The target is galectin from Moschus.

Target sequence: MDSLPNPYQQSVSLTVGYMVKIKANIQCPCGKNPEFVVDFCTGIEKGCNIAFHFRVYTNNVVVMNSFQEGGWQEEKKVFSVPFMPGQPFELRFLVLENEYQVFVDNKPTYLFAHRLPSQSVKMLEVRGDIVLTSVDTL

Starting minibinder sequence: MTEEEAEEAALQREIMALVDLLDELMELRRSGGNDPASIAEMQRLRARIERRLAAIERMKARARQ

Backbone model:
Amino acid sequence: MDSLPNPYQQSVSLTVGYMVKIKANIQCPCGKNPEFVVDFCTGIEKGCNIAFHFRVYTNNVVVMNSFQEGGWQEEKKVFSVPFMPGQPFELRFLVLENEYQVFVDNKPTYLFAHRLPSQSVKMLEVRGDIVLTSVDTL
Amino acid sequence: MTEEEAEEAALQREIMALVDLLDELMELRRSGGNDPASIAEMQRLRARIERRLAAIERMKARARQ
Repeated sequence: MDSLPNPYQQSVSLTVGYMVKIKANIQCPCGKNPEFVVDFCTGIEKGCNIAFHFRVYTNNVVVMNSFQEGGWQEEKKVFSVPFMPGQPFELRFLVLENEYQVFVDNKPTYLFAHRLPSQSVKMLEVRGDIVLTSVDTL
Repeated sequence: MTEEEAEEAALQREIMALVDLLDELMELRRSGGNDPASIAEMQRLRARIERRLAAIERMKARARQ
């Protein structure tokens, strides 16, 4: 079967128009609410900055933040969470001039304004309670 | 329909058109070779994508005023 590693890591170089497309299924066999994370990181070292931290608490909330100089910044919480356990989903991140546009199943769903230069992002990480089937970037 | 609603609908249409072009580019890159025709088609598609991005950015700037 063709599933990707979890955590999944990939080198990236963000420019305006760059897109990440993720296909996955949410999996939670153990009676807990599944969670997963997508991080746009400025490096590979533990404690490196995170330009865009996208965390999904299924049946609860999506939390977006940045990690800068050893600390989390102001959280952006959105209580529209169109991720259903057991269902496949397609998640896209589109880099625009002033923000990331996030799509869930081809619907523009979240926005996150740039706090760090998008050009500082060097690595994408995807992890959590999902089975990751593809990651495509342009 | 109000002017604001019409502008939002137009923005959504442009965003969806951009997504379609990005999917087309991803497909072309996956299936395409490195021959000159494939490279040229990808370049034309990237130019269309850039124009859509510029249009989207102008629409967003107008909405902010």

All structures here are computed, and every gain or loss in binding is a prediction rather than a measurement.

## Leu22 and Lys60

What happens when the starting binder, the current lead for now, takes L22I and K60F? The predicted effect is strongly negative. In the first helix, Ile22 still rests on the target's Met19. In the second, Phe60 lies against the target's Leu96 and Glu99, but loses the salt bridge that lysine made with Glu99. That lost charge pair may matter, as may isoleucine's different branching.

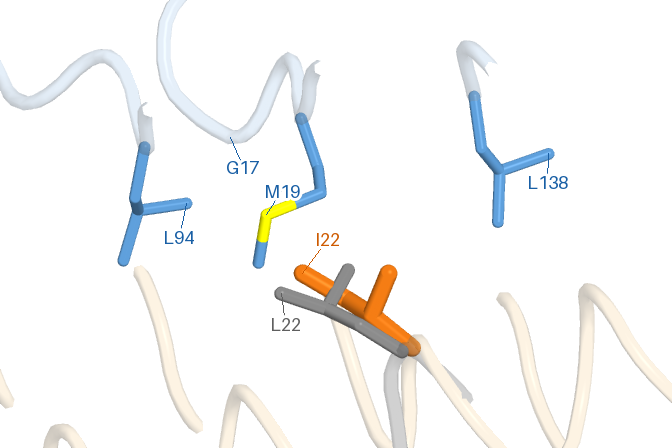
L22I near the target's Gly17, Met19, Leu94 and Leu138, with the old side chain gray, the new one orange and target residues blue. Dashes in these pictures mark polar contacts in a single prediction; the text counts only contacts that most of the models share.

## Glu57 and Arg64

How do E57V and R64Y fare in the second helix? The mutant scores level with the current lead. Glu57 hydrogen-bonds to the backbone of the target's Glu97 while bringing two negative charges together. Valine only grazes Glu97, so the lost bond and the relieved repulsion may cancel. Neither residue at position 64 makes steady contact.

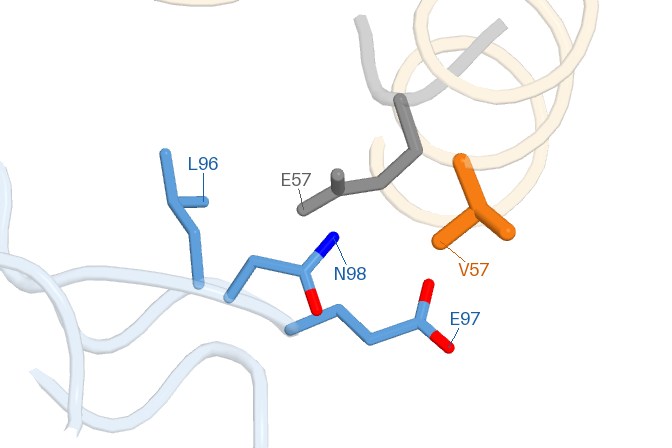
E57V beside the target's Leu96, Glu97 and Asn98.

## Met26 and Arg29

What follows from M26F with R29S? The modelled interface deteriorates. Phe26 covers the same target patch as methionine: Met19, Lys21, Asp136, Thr137 and Leu138. Short Ser29, however, gives up arginine's hydrogen bond to the Thr137 backbone and its contact with Leu138. That is the visible loss, though the rigid ring could also contribute.

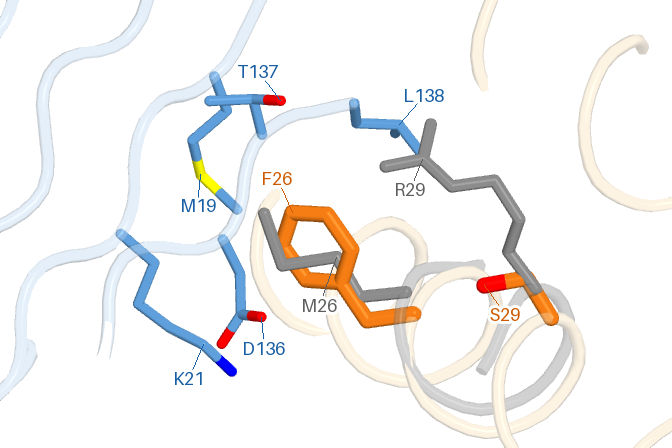
M26F and R29S with the target's Met19, Lys21 and Asp136 to Leu138.

## Leu22 and Met26

Where does L22M with M26G leave the binder? It scores below the current lead. Met22 reaches beyond the target's Met19 to Gly17, Leu94 and Leu138, but Gly26 abandons nearly all of methionine's patch. The wider reach probably cannot make up for a missing side chain, and glycine also tends to weaken helices.

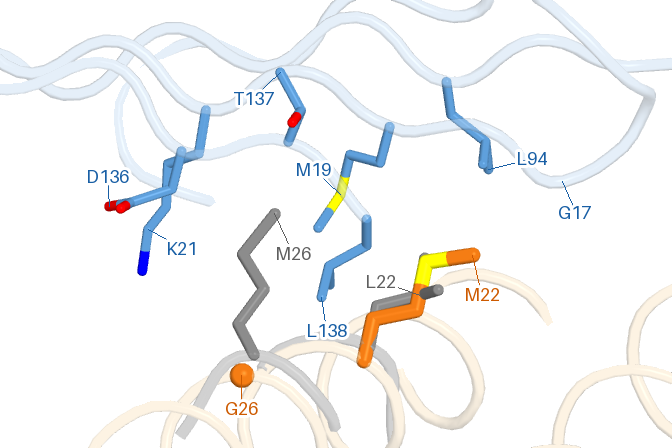
L22M and M26G among the target's Gly17, Met19, Lys21, Leu94 and Asp136 to Leu138.

## Met16 and Leu25

What do M16L and L25W do in the first helix? Their predicted effect is negative. Position 16 moves from the target's Asn106 to Phe103 and Pro108, seemingly suitable neighbours for leucine. Trp25, for all its bulk, touches only the target's Leu138, as leucine did. The contacts offer no clear explanation.

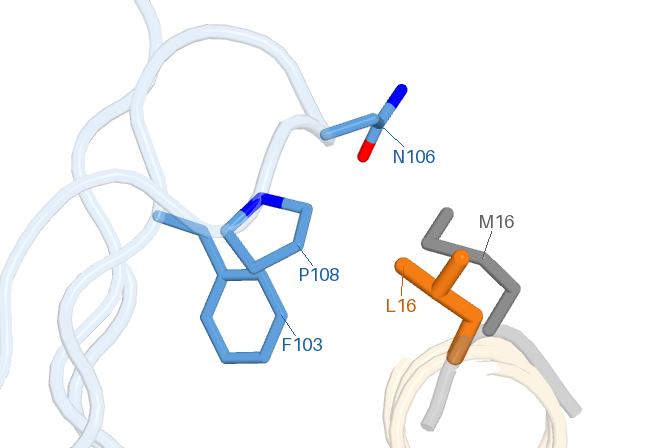
M16L near the target's Phe103, Asn106 and Pro108.

## Asp23 and Met26

How does the binder respond to D23E and M26I? The modelled interface deteriorates sharply. Glu23 preserves the salt bridges to the target's Lys21 and Arg92, but the binder's Val19 loses touch with Arg92. Ile26 keeps the target's Asp136 and Leu138 while letting go of Met19, Lys21 and Thr137. A longer acid beside a shorter hydrophobic residue may fit this stretch poorly.

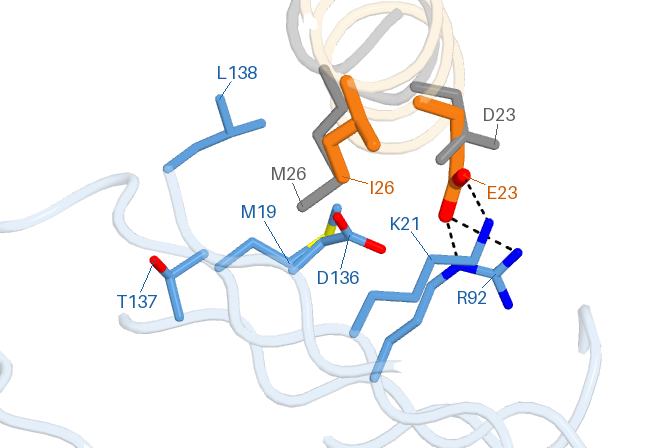
M26I and D23E facing the target's Met19, Lys21, Arg92 and Asp136 to Leu138.

## Leu22 and Arg64

What comes of L22R with R64K? The mutant scores far below the current lead. Arg22 stays on the target's Met19 and adds a hydrogen bond to the Gly17 backbone, while position 64 still has no lasting contact. A plausible cost is placing a charge on a largely nonpolar patch with no acid to pair with.

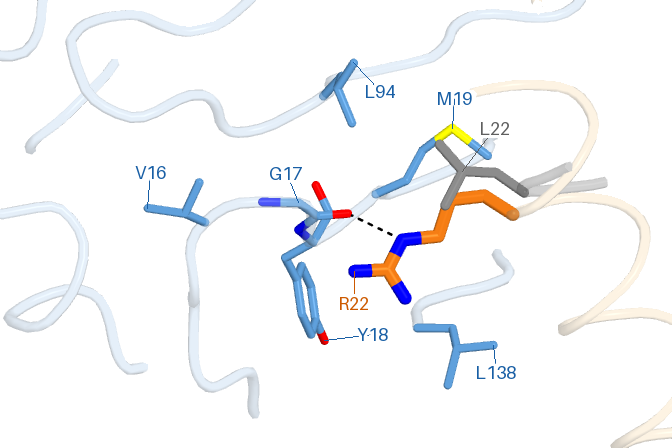
L22R near the target's Val16 to Met19, Leu94 and Leu138.

## Ala55 and Glu57

What is the effect of A55K and E57K? The modelled interface improves, and this mutant becomes the current lead. Lys57 lies against the target's Glu97, giving up the backbone hydrogen bond but ending the clash of like charges. No salt bridge appears, so the benefit may be a looser attraction to this acidic loop. Lys55 makes no steady contact, and its share is unknown.

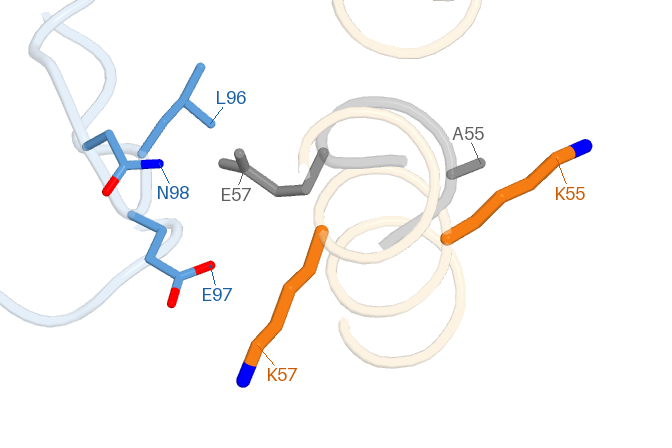
E57K and A55K with the target's Leu96, Glu97 and Asn98.

## Lys57 and Lys60

What if the binder now takes K57E and K60Q? The predicted effect is negative. Glu57 again puts a negative charge next to the target's Glu97, and Gln60 offers Glu99 a hydrogen bond in place of a salt bridge. Both changes remove positive charge opposite target acids, which probably explains the decline.

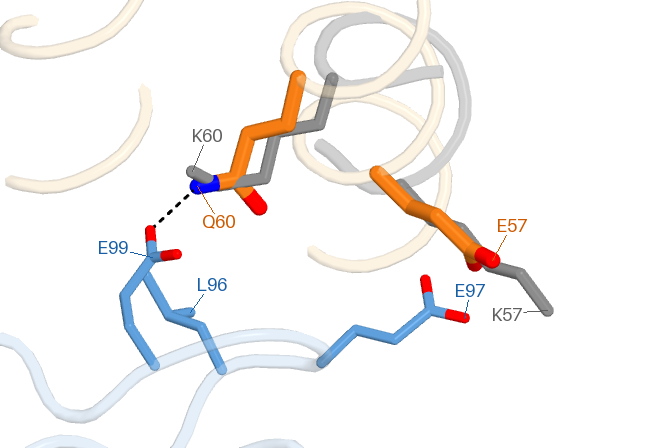
K60Q and K57E opposite the target's Leu96, Glu97 and Glu99.

## Leu18 and Met26

How does L18Y combined with M26I compare? It scores above the current lead and takes its place, keeping both new lysines. Tyr18 retains leucine's contact with the target's Leu94, and also lies against Gly17 and hydrogen-bonds to its backbone. Glycine leaves room for a ring to come close.

Ile26 again covers only the target's Asp136 and Leu138, while the binder's Val19 gains contact with Met19 and its Lys57 with Val16. Tyrosine is a tempting explanation, but neither change is tested alone.

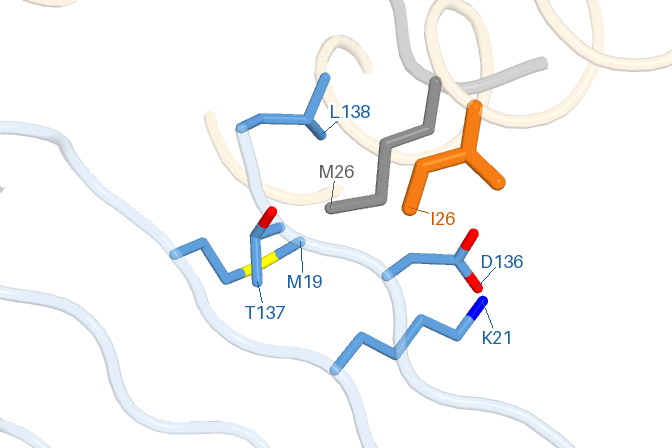
M26I against the target's Met19, Lys21 and Asp136 to Leu138.

## Met16 and Leu22

What do M16N and L22V bring? The modelled interface deteriorates badly. Met16 rests on the target's Phe103 in the current lead, whereas polar Asn16 merely brushes Asn106. Val22 keeps the target's Met19 and Leu138, but the binder shifts, with Val19 leaving Phe103 and Tyr18 no longer lying against Gly17. The smaller side chains may fail to hold the helix in position.

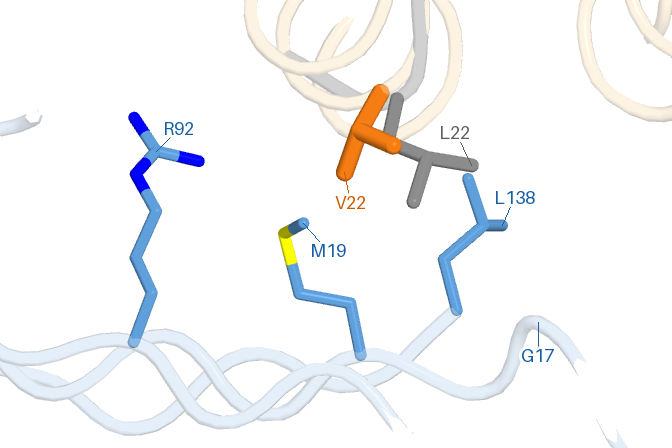
L22V near the target's Gly17, Met19, Arg92 and Leu138.

## Val19 and Arg29

How does a mutant with V19E and R29N fare? It scores far below the current lead, and the model cannot place it reliably. Val19 had nestled among the target's Met19, Arg92 and Phe103, where a charge could be costly to bury. Asparagine may also be too short for arginine's reach to Thr137 and Leu138. Without a trustworthy pose, both ideas remain conjecture.

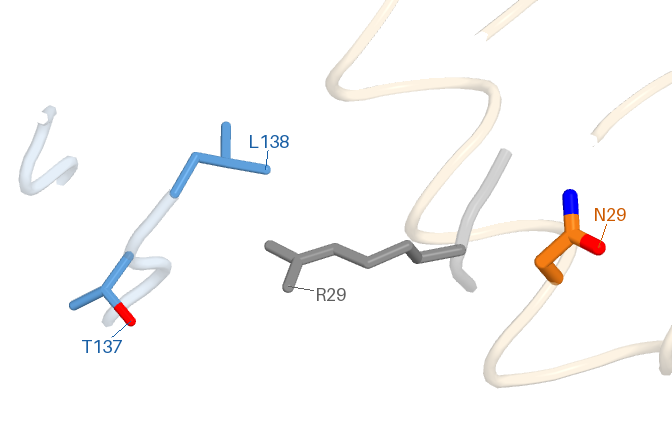
R29N laid onto the current lead's pose, beside the target's Thr137 and Leu138.

## Glu8 and Leu22

What happens with E8K and L22V? The predicted effect is strongly negative. Position 8 has no steady contact before or after, and Val22 still touches the target's Met19 and Leu138. Elsewhere, the binder's Met16 loses Phe103, Arg29 loses Leu138 and Leu53 loses Val16, while its Glu50 nears the like-charged Glu97. Both valine mutants fare poorly, suggesting that leucine's shape helps seat the whole binder.

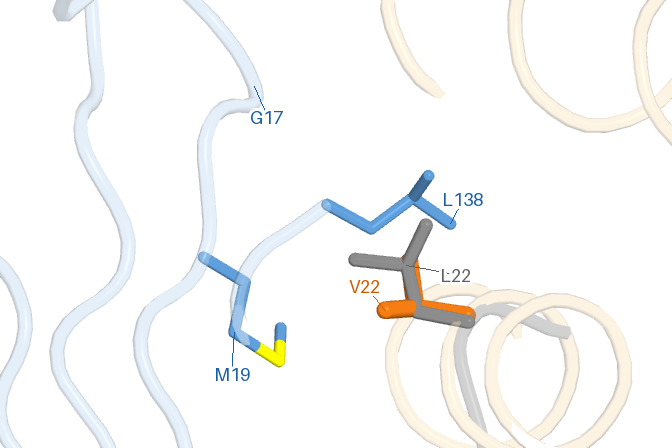
L22V with the target's Gly17, Met19 and Leu138.

## Tyr18 and Ile26

Where do Y18K and I26R lead? The mutant scores far below the current lead, with no dependable bound arrangement. The changes replace the ring on the target's Gly17 and Leu94 and the hydrophobic side chain on Asp136 and Leu138. Flexible, charged residues probably suit these packing sites poorly, even with an acid nearby.

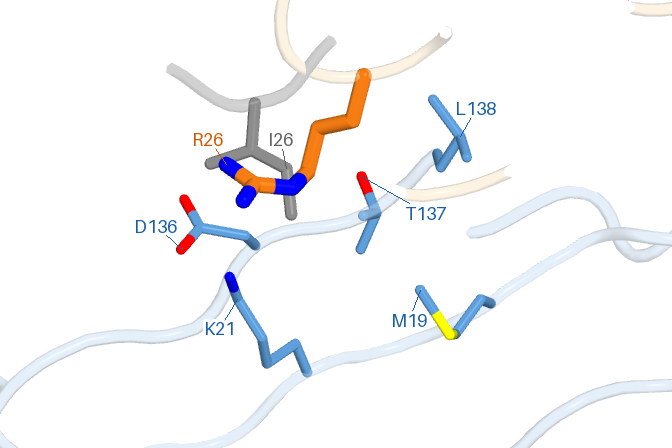
I26R near the target's Met19, Lys21 and Asp136 to Leu138.

## Asp23 and Arg29

What does D23E do alongside R29F? The modelled interface deteriorates. Glu23 still pairs with the target's Lys21 and Arg92, and the binder's Val19 again loses Arg92. Phe29 finds no steady partner, forfeiting Thr137 and Leu138. A new hydrogen bond from the binder's Gln12 to the target's Gln101 apparently does not compensate.

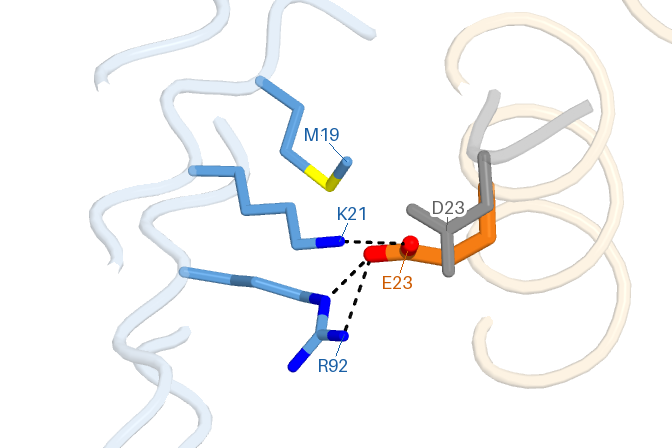
D23E facing the target's Met19, Lys21 and Arg92.

## Asp23 and Lys57

And what of D23E with K57D? The predicted effect is negative. Glu23 maintains its salt bridges, while Asp57 all but loses lysine's contact with the target's Val16 and returns negative charge to the acidic loop's vicinity. Every mutant carrying Glu23 has declined, hinting that aspartate's shorter reach fits better, though a second change is always present.

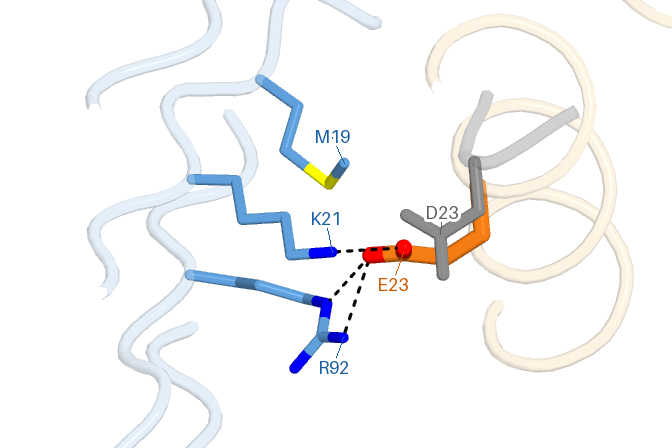
D23E with the target's Met19, Lys21 and Arg92.

## Asp23 and Arg30

How do D23K and R30W turn out? The mutant scores far below the current lead, and its placement is too uncertain to read contacts from. Lysine would put a positive charge where aspartate paired with the target's Lys21 and Arg92. Tryptophan would end Arg30's repulsion with the target's Lys23, but also its salt bridge to Asp136. The lost charge matching is a likely cause.

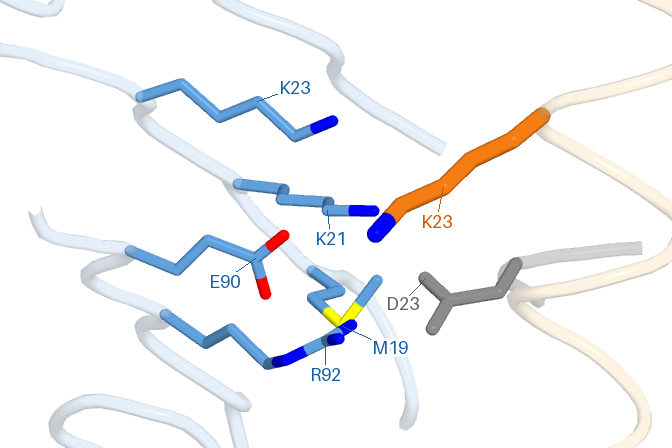
D23K laid onto the current lead's pose, near the target's Met19, Lys21, Lys23, Glu90 and Arg92.

## Ile26 and Leu53

What results from I26A and L53F? The modelled interface deteriorates markedly. Ala26 keeps the target's Leu138 but loses Asp136. In the second helix, Phe53 adds the target's Leu96 to Val16 and Gly17, yet the binder's Lys57 loses Val16 and its Arg29 loses Leu138. Less bulk on one helix and more on the other may unsettle the fit.

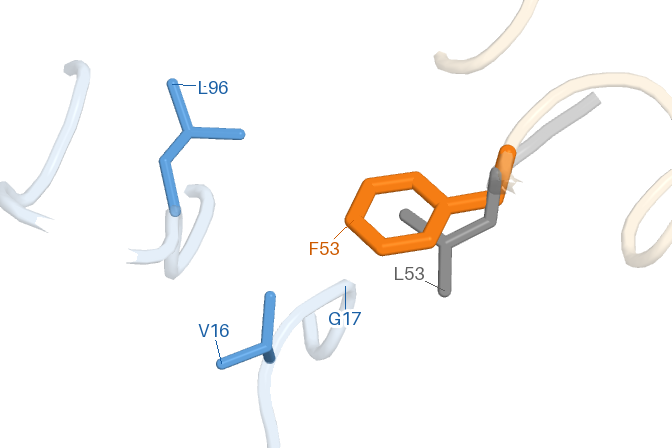
L53F beside the target's Val16, Gly17 and Leu96.

## Ile26 and Arg29

What is the effect of I26V with R29Y? The predicted effect is roughly neutral, so the current lead stays. Val26 holds the target's Asp136 and Leu138, as isoleucine did. Tyr29 loses the hydrogen bond to Thr137 but stays on Leu138, and the binder's Gln12 gains a bond to Gln101. Keeping the Leu138 contact may distinguish tyrosine from serine and phenylalanine here.

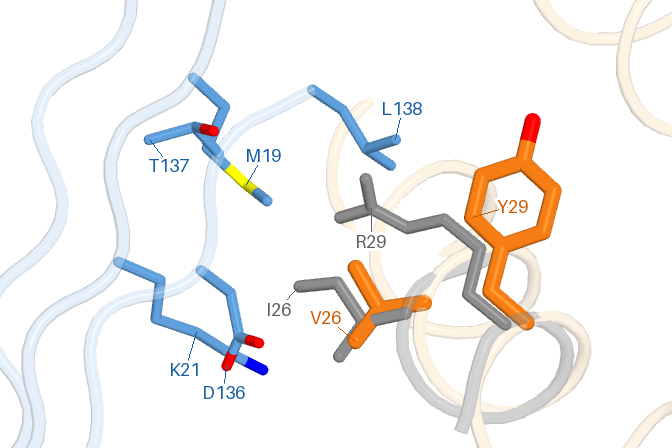
I26V and R29Y with the target's Met19, Lys21 and Asp136 to Leu138.

## The resulting design

The best design carries L18Y, M26I, A55K and E57K. It scores far above the starting binder, and its interface is modelled with confidence.

Final sequence: MTEEEAEEAALQREIMAYVDLLDELIELRRSGGNDPASIAEMQRLRARIERRLAKIKRMKARARQ

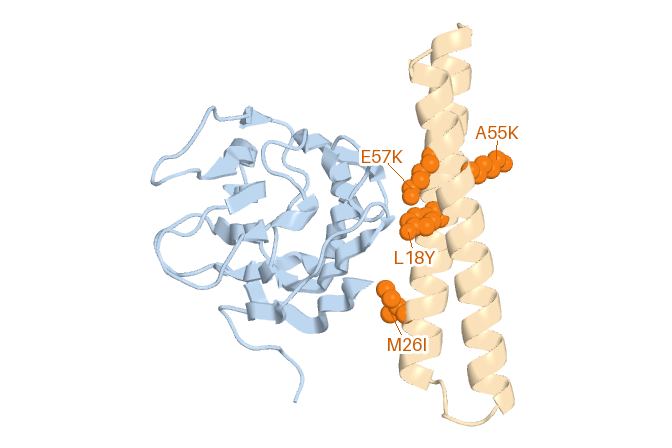
The final complex, with the target pale blue, the binder pale orange and side chains that differ from the start as orange spheres.

## What this target wants

The predictions favor a largely nonpolar face on the binder's first helix, laid across the target's strands. Ile15, Met16 and Val19 cover the target's Phe103, Tyr18 meets Gly17 and Leu94, and Leu22, Leu25 and Ile26 span Met19 and Leu138. Leucine looks best at position 22, since every mutant replacing it declines. Position 26 appears to accept methionine, isoleucine or valine, and position 29 a large side chain that reaches Leu138, such as arginine or tyrosine.

Around this core, they favor matched charges: Asp23 opposite the target's Lys21 and Arg92, and Arg30 opposite Asp136. On the second helix, Leu53 and Lys57 rest on the target's Val16, while Lys60 pairs with Glu99 and, in the final model, Arg64 with Glu97.

They argue against charged residues at binder positions 18, 19, 22 and 26, glycine or alanine at 26, lengthening or reversing the acid at 23, and an acid at 57. Because the changes come in pairs, each of these preferences is an inference.